# Reading a NUDIX hydrolase surface through minibinder mutations

A histidine flanked by lysines sits in a loop of our target, an archaeal NUDIX hydrolase. A 92-residue minibinder meets this loop and its neighbours with several strands and the loops between them.

Target: MEKIVIVNEKDKIINSKERGTLSGPDIYRVSALWLENEKGEVLLGKRVKTKHKNPGLWGPAVEGTVDSNETYEENIKRETKEELGLENLEIKKLKKQRVTDPYNHFTQWFFAKMDDENFKIQKEEVERIKWFSKEELNSLVKEDSPELIKSLKDFIKNDFN

Starting binder: MELVKKVIKKVLPEEKILKLEPAGKEDFSTRYILKTDKAEYYVNMVPRYSTDGKKIISRNFIIAPTEENPKMYFVRVTYDKNGKLKIRLLNR

A model of the two together, with the target as the first chain:
């Protein structure tokens, strides 16, 4: 079984645990990609309803739990290839987010921009992808739409503007 | 199990529960399969913990039909100052 990184409140590694075995106090690491096209639209993915975490909700097109023995940067590159089939994107590090509702983790956000829309999505994990205009996203955040992952809404509201 | 039934009855008051059974746990997230006289649903429950991780301060539910396109229900369960249960449907 793969192990994931467990951290303290300062994002310092303190342990590792097998995926799926976390308890309430455990804080884990997540990488997420804010991917824009040339129109400034943001790519989101709708999670399949069979997932345990955030089933059926829209989130960033690429998001992954950081495994033991990898960094946030290594994780987002691996997940981008696995989830969208993309390599060699110029990925810029953004702010780190502390997430406590309902999940307990840090999210390291990354930014990339691309002109090519030839994606190979991982259908077992993602129902579909869609480009959202920033106006659409701001409207959904303003109304606190439950269809968006809360950490994404918080990021848009507090960190990405 | 009783909290899950209370949430279901509040959100789906016109549907009769025919079967409600656990369908797995991953980390601190719990899933149930719900069959009613109208439809079948996934019910996902996720607790939110206090900062020290020792107390559950609220629970979020996502109730989603297994069929494509029917309405999903997003529910937040909290407790007031006196410990009384509050169930709130988040989507309108």
């Amino acid at each position: 079984m793969e192990k994931i990184v467990i951290v303290n409140e300062k994002d310092k590694i303190i342990n590792s645990k097998e995926r799926g075995t976390l308890s309430g106090p455990d804080i884990y690491r997540v990488s997420a990609l804010w991917l824009e096209n040339e129109k400034g639209e943001v790519l989101l993915g709708k999670r399949v309803k069979t997932k345990h975490k955030n089933p059926g909700l829209w989130g960033p097109a690429v998001e992954g739990t950081v495994d033991s023995n990898e960094t946030y940067e290594e994780n987002i590159k691996r997940e981008t290839k696995e989830e969208l089939g993309l390599e060699n994107l110029e990925i810029k590090k953004l702010k780190k987010q502390r997430v406590t509702d309902p999940y307990n983790h840090f999210t390291q956000w990354f930014f990339a921009k691309m002109d090519d829309e030839n994606f190979k999505i991982q259908k077992e994990e993602v129902e579909r992808i869609k480009w959202f205009s920033k106006e659409e996203l701001n409207s959904l955040v303003k109304e606190d739409s439950p269809e968006l992952i809360k950490s994404l809404k918080d990021f848009i509201k507090n960190d990405f503007n | 199990m009783e909290l899950v039934k209370k949430v279901i009855k509040k959100v789906l008051p016109e549907e009769k529960i025919l079967k409600l059974e656990p369908a797995g746990k991953e980390d601190f997230s719990t899933r149930y399969i719900l069959k009613t006289d109208k439809a079948e649903y996934y019910v996902n429950m996720v607790p939110r913990y206090s900062t020290d991780g020792k107390k559950i301060i609220s629970r979020n539910f996502i109730i989603a039909p297994t069929e494509e396109n029917p309405k999903m229900y997003f529910v937040r369960v909290t407790y007031d100052k006196n410990g009384k249960l509050k169930i709130r449907l988040l989507n309108r």

All structures and effects on binding here are computed, not measured, and may be mistaken. Each mutant is compared with the reference, the best design so far, which is initially the starting binder.

## F74M

Should F74M be considered a downgrade from the reference?

Result: Yes, a predicted downgrade. On the binder's fifth strand, F74 rests against target L57, P146 and E147. Methionine keeps the first two but loses E147, suggesting that a broad ring covers this patch better than a flexible chain.

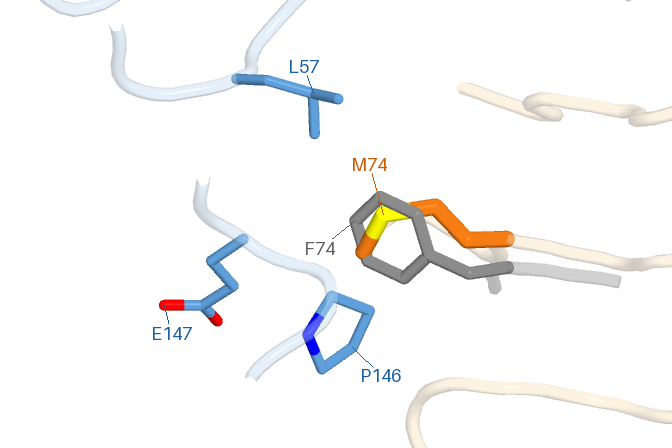
F74M beside target L57, P146 and E147, with the old side chain gray, the new one orange and target residues blue. Each close-up shows one of several predicted models, with close polar atoms joined by dashes; the discussion ignores those that don't recur across predictions.

## M72I

Could M72I boost affinity for the target?

Result: No, it likely reduces predicted binding. Binder loop residue M72 lies against target G56. Isoleucine also reaches L57, but binder N44 loses target P55 and binder F74 loses target E147. Branching near the backbone may unsettle the surrounding fit.

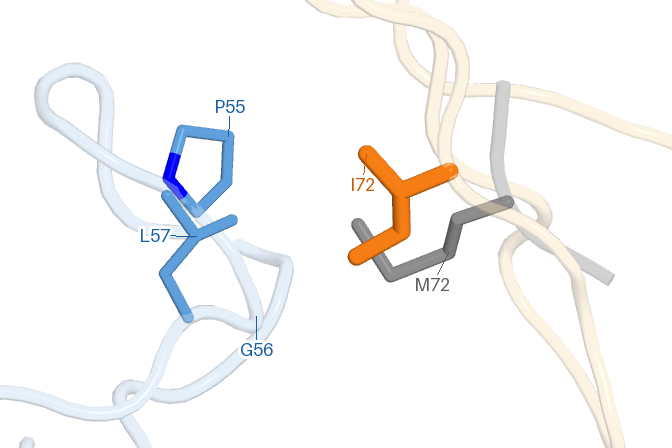
M72I with target P55, G56 and L57.

## F28K

What is your verdict on F28K: a help, a hindrance or neither?

Result: Neither, in the prediction. Binder loop residue F28 contacts target S23, G24 and Y103, whereas lysine only grazes G24, P102 and N104. Binder D27 also loses its hold on target G20. The contacts do not explain why these losses are tolerated.

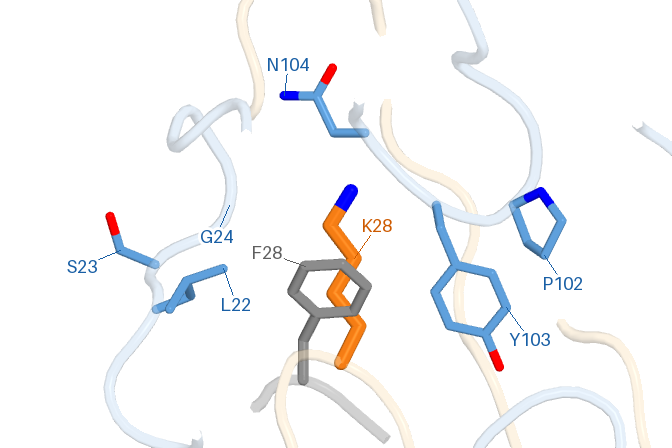
F28K among target S23, G24, P102, Y103 and N104.

## N91Q

If N91Q is made, does binding suffer?

Result: No, it is expected to hold steady. Either amide in this binder loop merely brushes target P146, so the extra length seems to offer little.

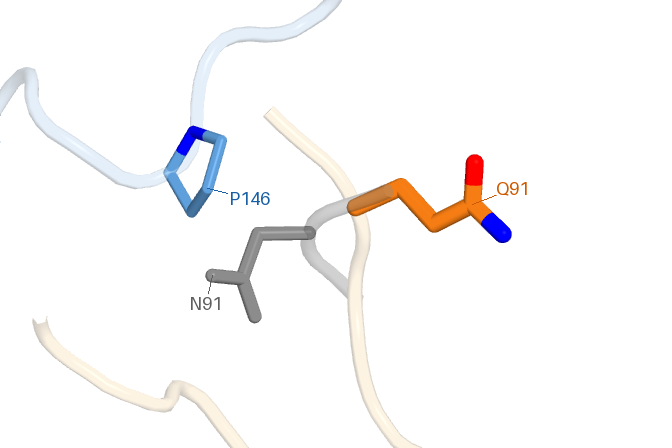
N91Q near target P146.

## S29H and N44M

Do S29H and N44M together enhance binding?

Result: No, they reduce modelled binding. On the binder's second strand, H29 keeps serine's hydrogen bond to the target H52 backbone and adds contact with K53 and Y103. On the third strand, M44 trades target P55 for H52. Binder E26 also gains contacts, so a busier interface need not be a better one. Neither mutation can be blamed alone.

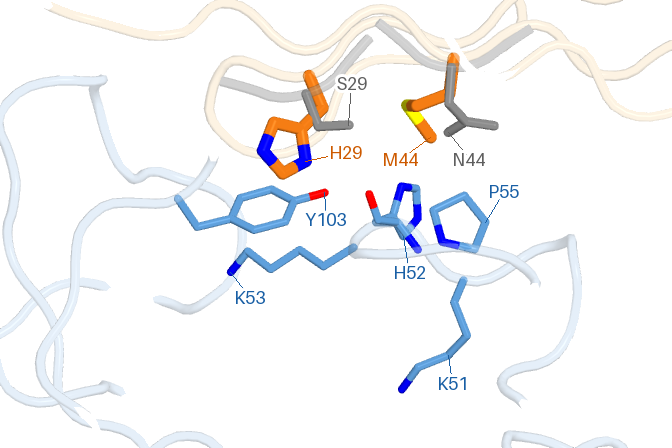
S29H and N44M with target H52, K53, P55 and Y103.

## E26Y

What does E26Y do to target engagement?

Result: Engagement is predicted to strengthen, and this mutant becomes the reference. On the binder's first strand, E26 touches target H52, while tyrosine spans G20, H52 and K53. Its ring plausibly supplies a surface that both target loops can lean on. Elsewhere, binder L90 gains target P146, and binder S29 loses its hydrogen bond to target H52.

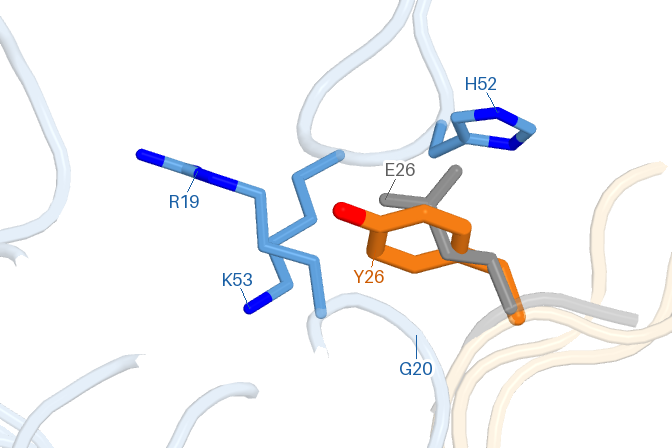
E26Y with target R19, G20, H52 and K53.

## Y49L

Is Y49L a step down from the reference?

Result: No, essentially a lateral move in the model. Y49, on the binder's third strand, sits against target G24, which leucine scarcely reaches. The salt bridge from binder R76 to target D101 also disappears, so neither contact seems indispensable.

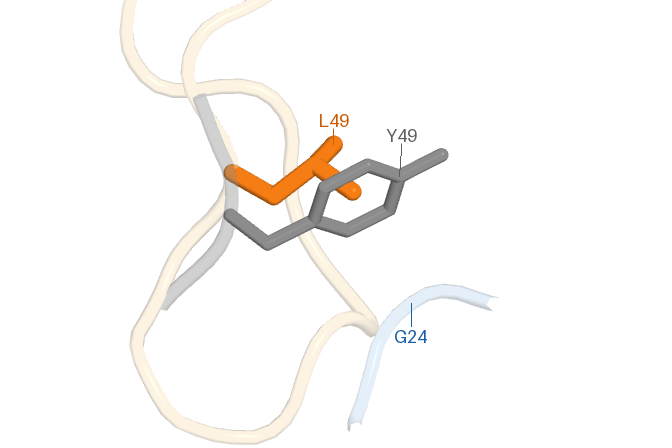
Y49L beside target G24.

## R48K

Could R48K raise the binder's affinity?

Result: No, predicted binding stays level. At this third-strand position, arginine and lysine both lie against target D101 and form a salt bridge with it, as their shared positive charge would suggest.

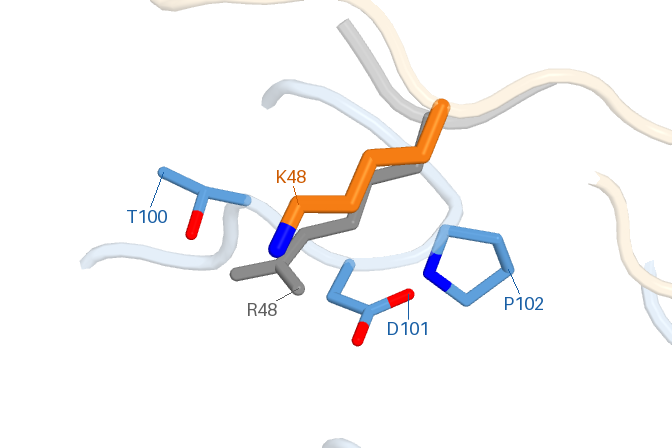
R48K with target T100, D101 and P102.

## G24S and F28Y

Are binder mutations G24S and F28Y a help, a hindrance or neither?

Result: A predicted help, and both enter the reference. Binder position 24, on the first strand, has no lasting target contact before or after. Binder Y28 meets target S23 and G24 just as phenylalanine does. Binder R48 gains target P102 and binder I62 gains target L57, so the pair may subtly reseat the binder, but their separate contributions are unknown.

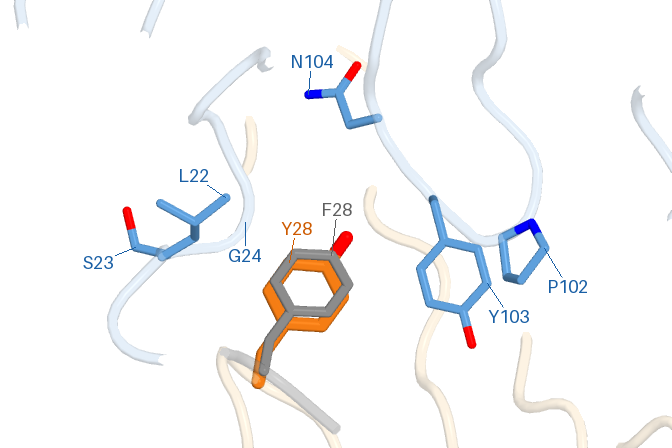
F28Y among target S23, G24, P102, Y103 and N104.

## F74D

Would binding suffer with F74D?

Result: Yes, computed binding suffers greatly. Aspartate gives up the ring's packing against target L57, P146 and E147, and only skims P146. Binder R48, I62 and A64 lose contacts too, and a new salt bridge from binder E68 to target R128 does not compensate. A short, charged group probably suits this largely nonpolar patch poorly, especially beside acidic E147.

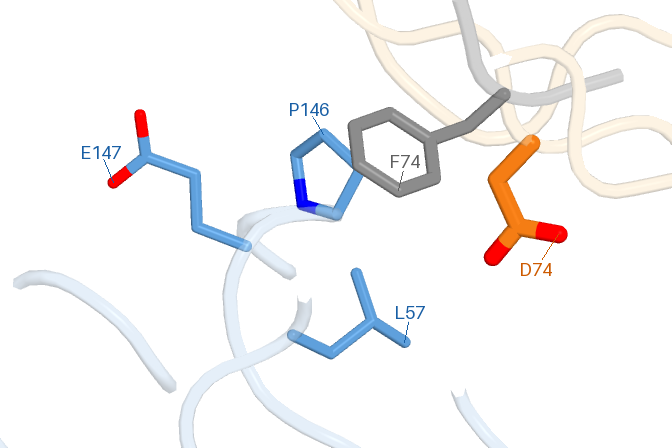
F74D with target L57, P146 and E147.

## M72I on the current reference

Does M72I enhance binding in this background?

Result: No, it sharply reduces predicted binding. Both side chains touch target G56, but binder I62 loses target L57. Isoleucine again seems to disturb its neighbours, although that loss alone does not explain so large a drop.

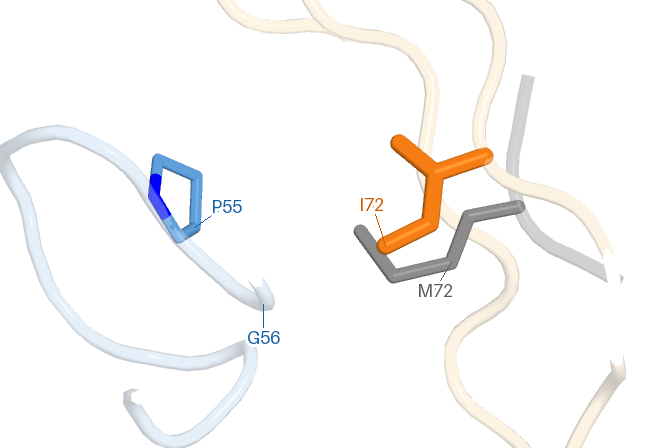
M72I beside target P55 and G56.

## K55R

What consequence do you expect from K55R?

Result: Probably no change in modelled engagement. Neither side chain in this binder loop keeps contact with the target. Binder I62 loses target L57 here too, without evident cost.

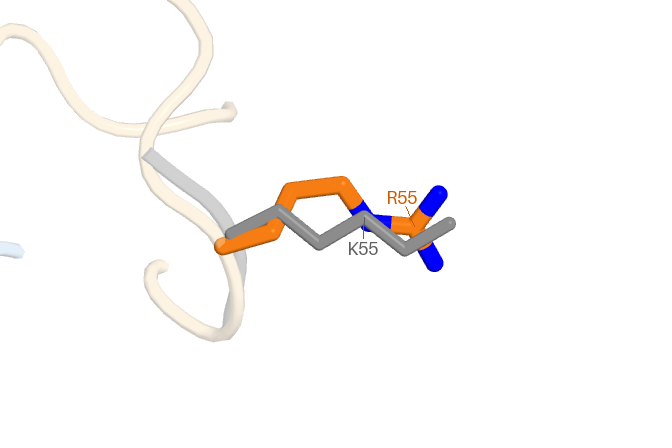
K55R, with no target residue near enough to draw.

## Y49Q

Does Y49Q count as a downgrade?

Result: No, it is predicted to be a sideways move. Glutamine preserves the contact with target G24, again suggesting that a ring is optional here. Binder N69 gains a backbone hydrogen bond to target K49, while binder R48 loses target P102.

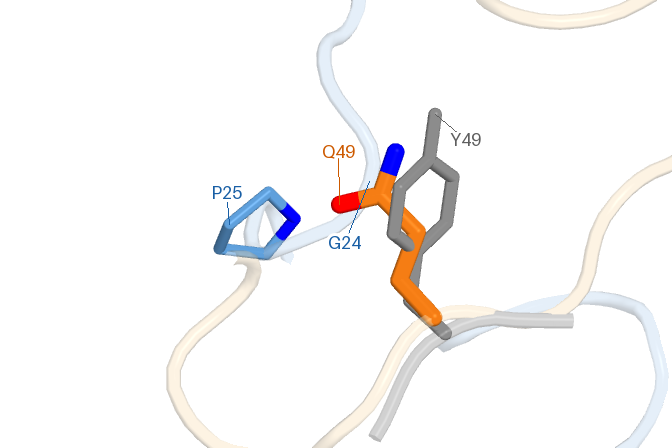
Y49Q with target G24 and P25.

## R48L

Might R48L boost affinity?

Result: No, computed binding stays about level. Leucine still lies against target D101 and P102, but forfeits the D101 salt bridge and a hydrogen bond to the T100 backbone. Those polar bonds may barely repay the cost of displacing water.

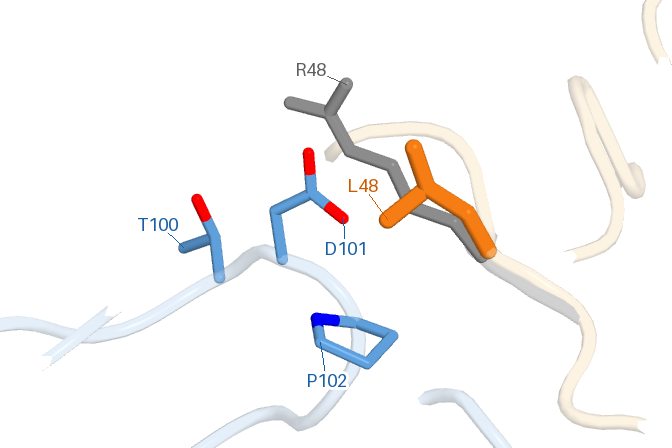
R48L with target T100, D101 and P102.

## S29R

How would you judge S29R: help, hindrance or neither?

Result: A large predicted hindrance. In this reference, binder S29 only grazes target Y103. Arginine presses against target K53 and Y103, while K53 loses its packing with binder Y26 and its salt bridge with binder D27. The long, positive side chain probably crowds and repels that lysine.

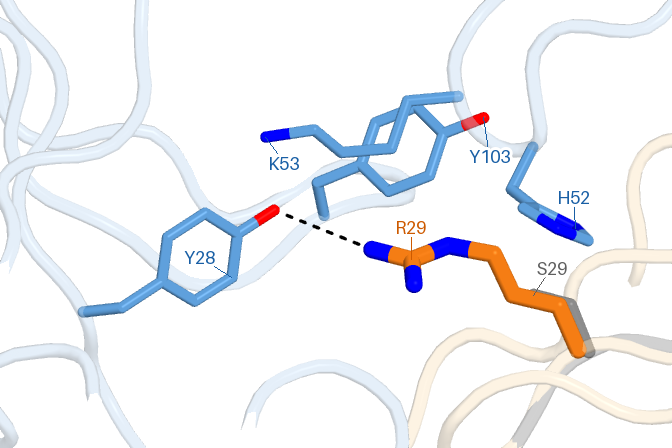
S29R among target Y28, H52, K53 and Y103.

## F74D and N91H

If F74D and N91H are combined, does binding suffer?

Result: Yes, severely, according to the prediction. Binder H91 settles against target P146, which asparagine only brushes, but binder D74 has no stable target contact. Binder R48, I62 and A64 again lose packing. Since F74D alone is so damaging, it is the likely cause, and histidine does not rescue it.

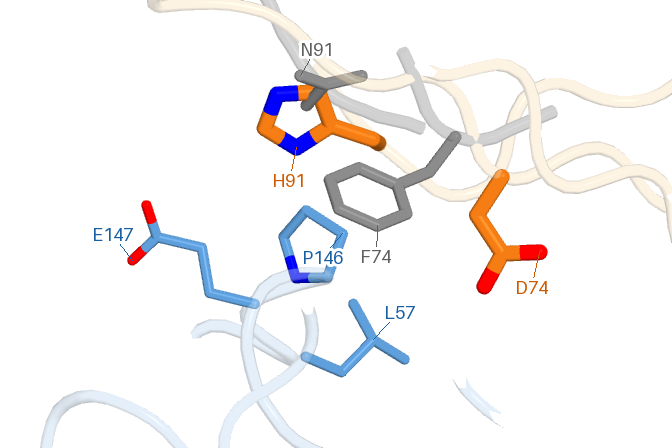
F74D and N91H with target L57, P146 and E147.

## P47S

What follows for target engagement from P47S?

Result: Stronger predicted engagement, and the mutation is carried forward. Proline and serine on the binder's third strand both make only glancing contact with target P102. However, binder Y28 now rests on target Y103 and hydrogen-bonds to the N104 backbone, while binder R48 loses target P102. Removing proline's backbone constraint may let the strand and the nearby loop adjust.

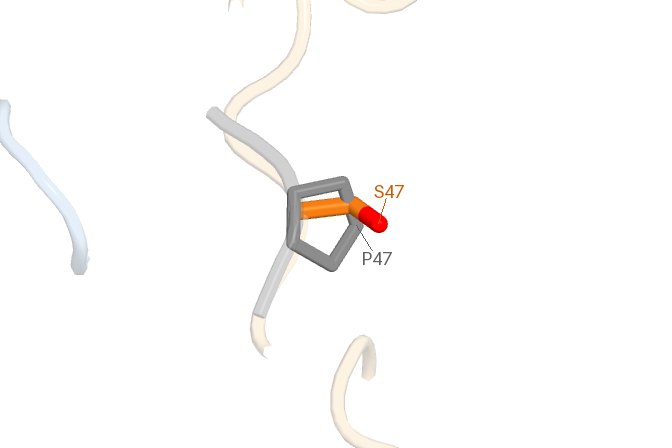
P47S, with no target residue near enough to draw.

## The final design

The best design carries G24S, E26Y, F28Y and P47S. It is predicted to be far better than the starting binder, and its interface is modelled with confidence.

Final binder: MELVKKVIKKVLPEEKILKLEPASKYDYSTRYILKTDKAEYYVNMVSRYSTDGKKIISRNFIIAPTEENPKMYFVRVTYDKNGKLKIRLLNR

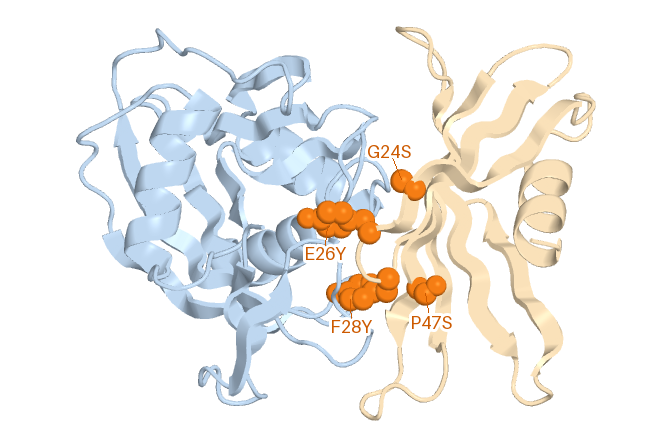
The final complex, with the target pale blue, the binder pale orange and the side chains changed from the start as orange spheres.

## What this target wants

The predictions favor aromatic side chains at binder positions 26 and 74: tyrosine against target R19, G20, H52 and K53, and phenylalanine against target L57, P146 and E147. They also favor serine over proline at 47. Binder Y28 offers both packing and a hydrogen bond, though its benefit is not separated from G24S, and lysine is tolerated there in the starting design.

Binder D27 hydrogen-bonds to the target backbone from G20 to L22 and pairs with K53, while binder R31 bonds to the target backbone from K49 to K51. Binder Y42, V46 and I62 add packing. These positions are never mutated, so their importance is inferred from contacts alone.

The predictions favor keeping a small residue at binder position 29 and methionine at 72, while 48, 49, 55 and 91 tolerate the substitutions tried. They argue against arginine at 29, isoleucine at 72, and replacing the ring at 74 with methionine or, especially, aspartate.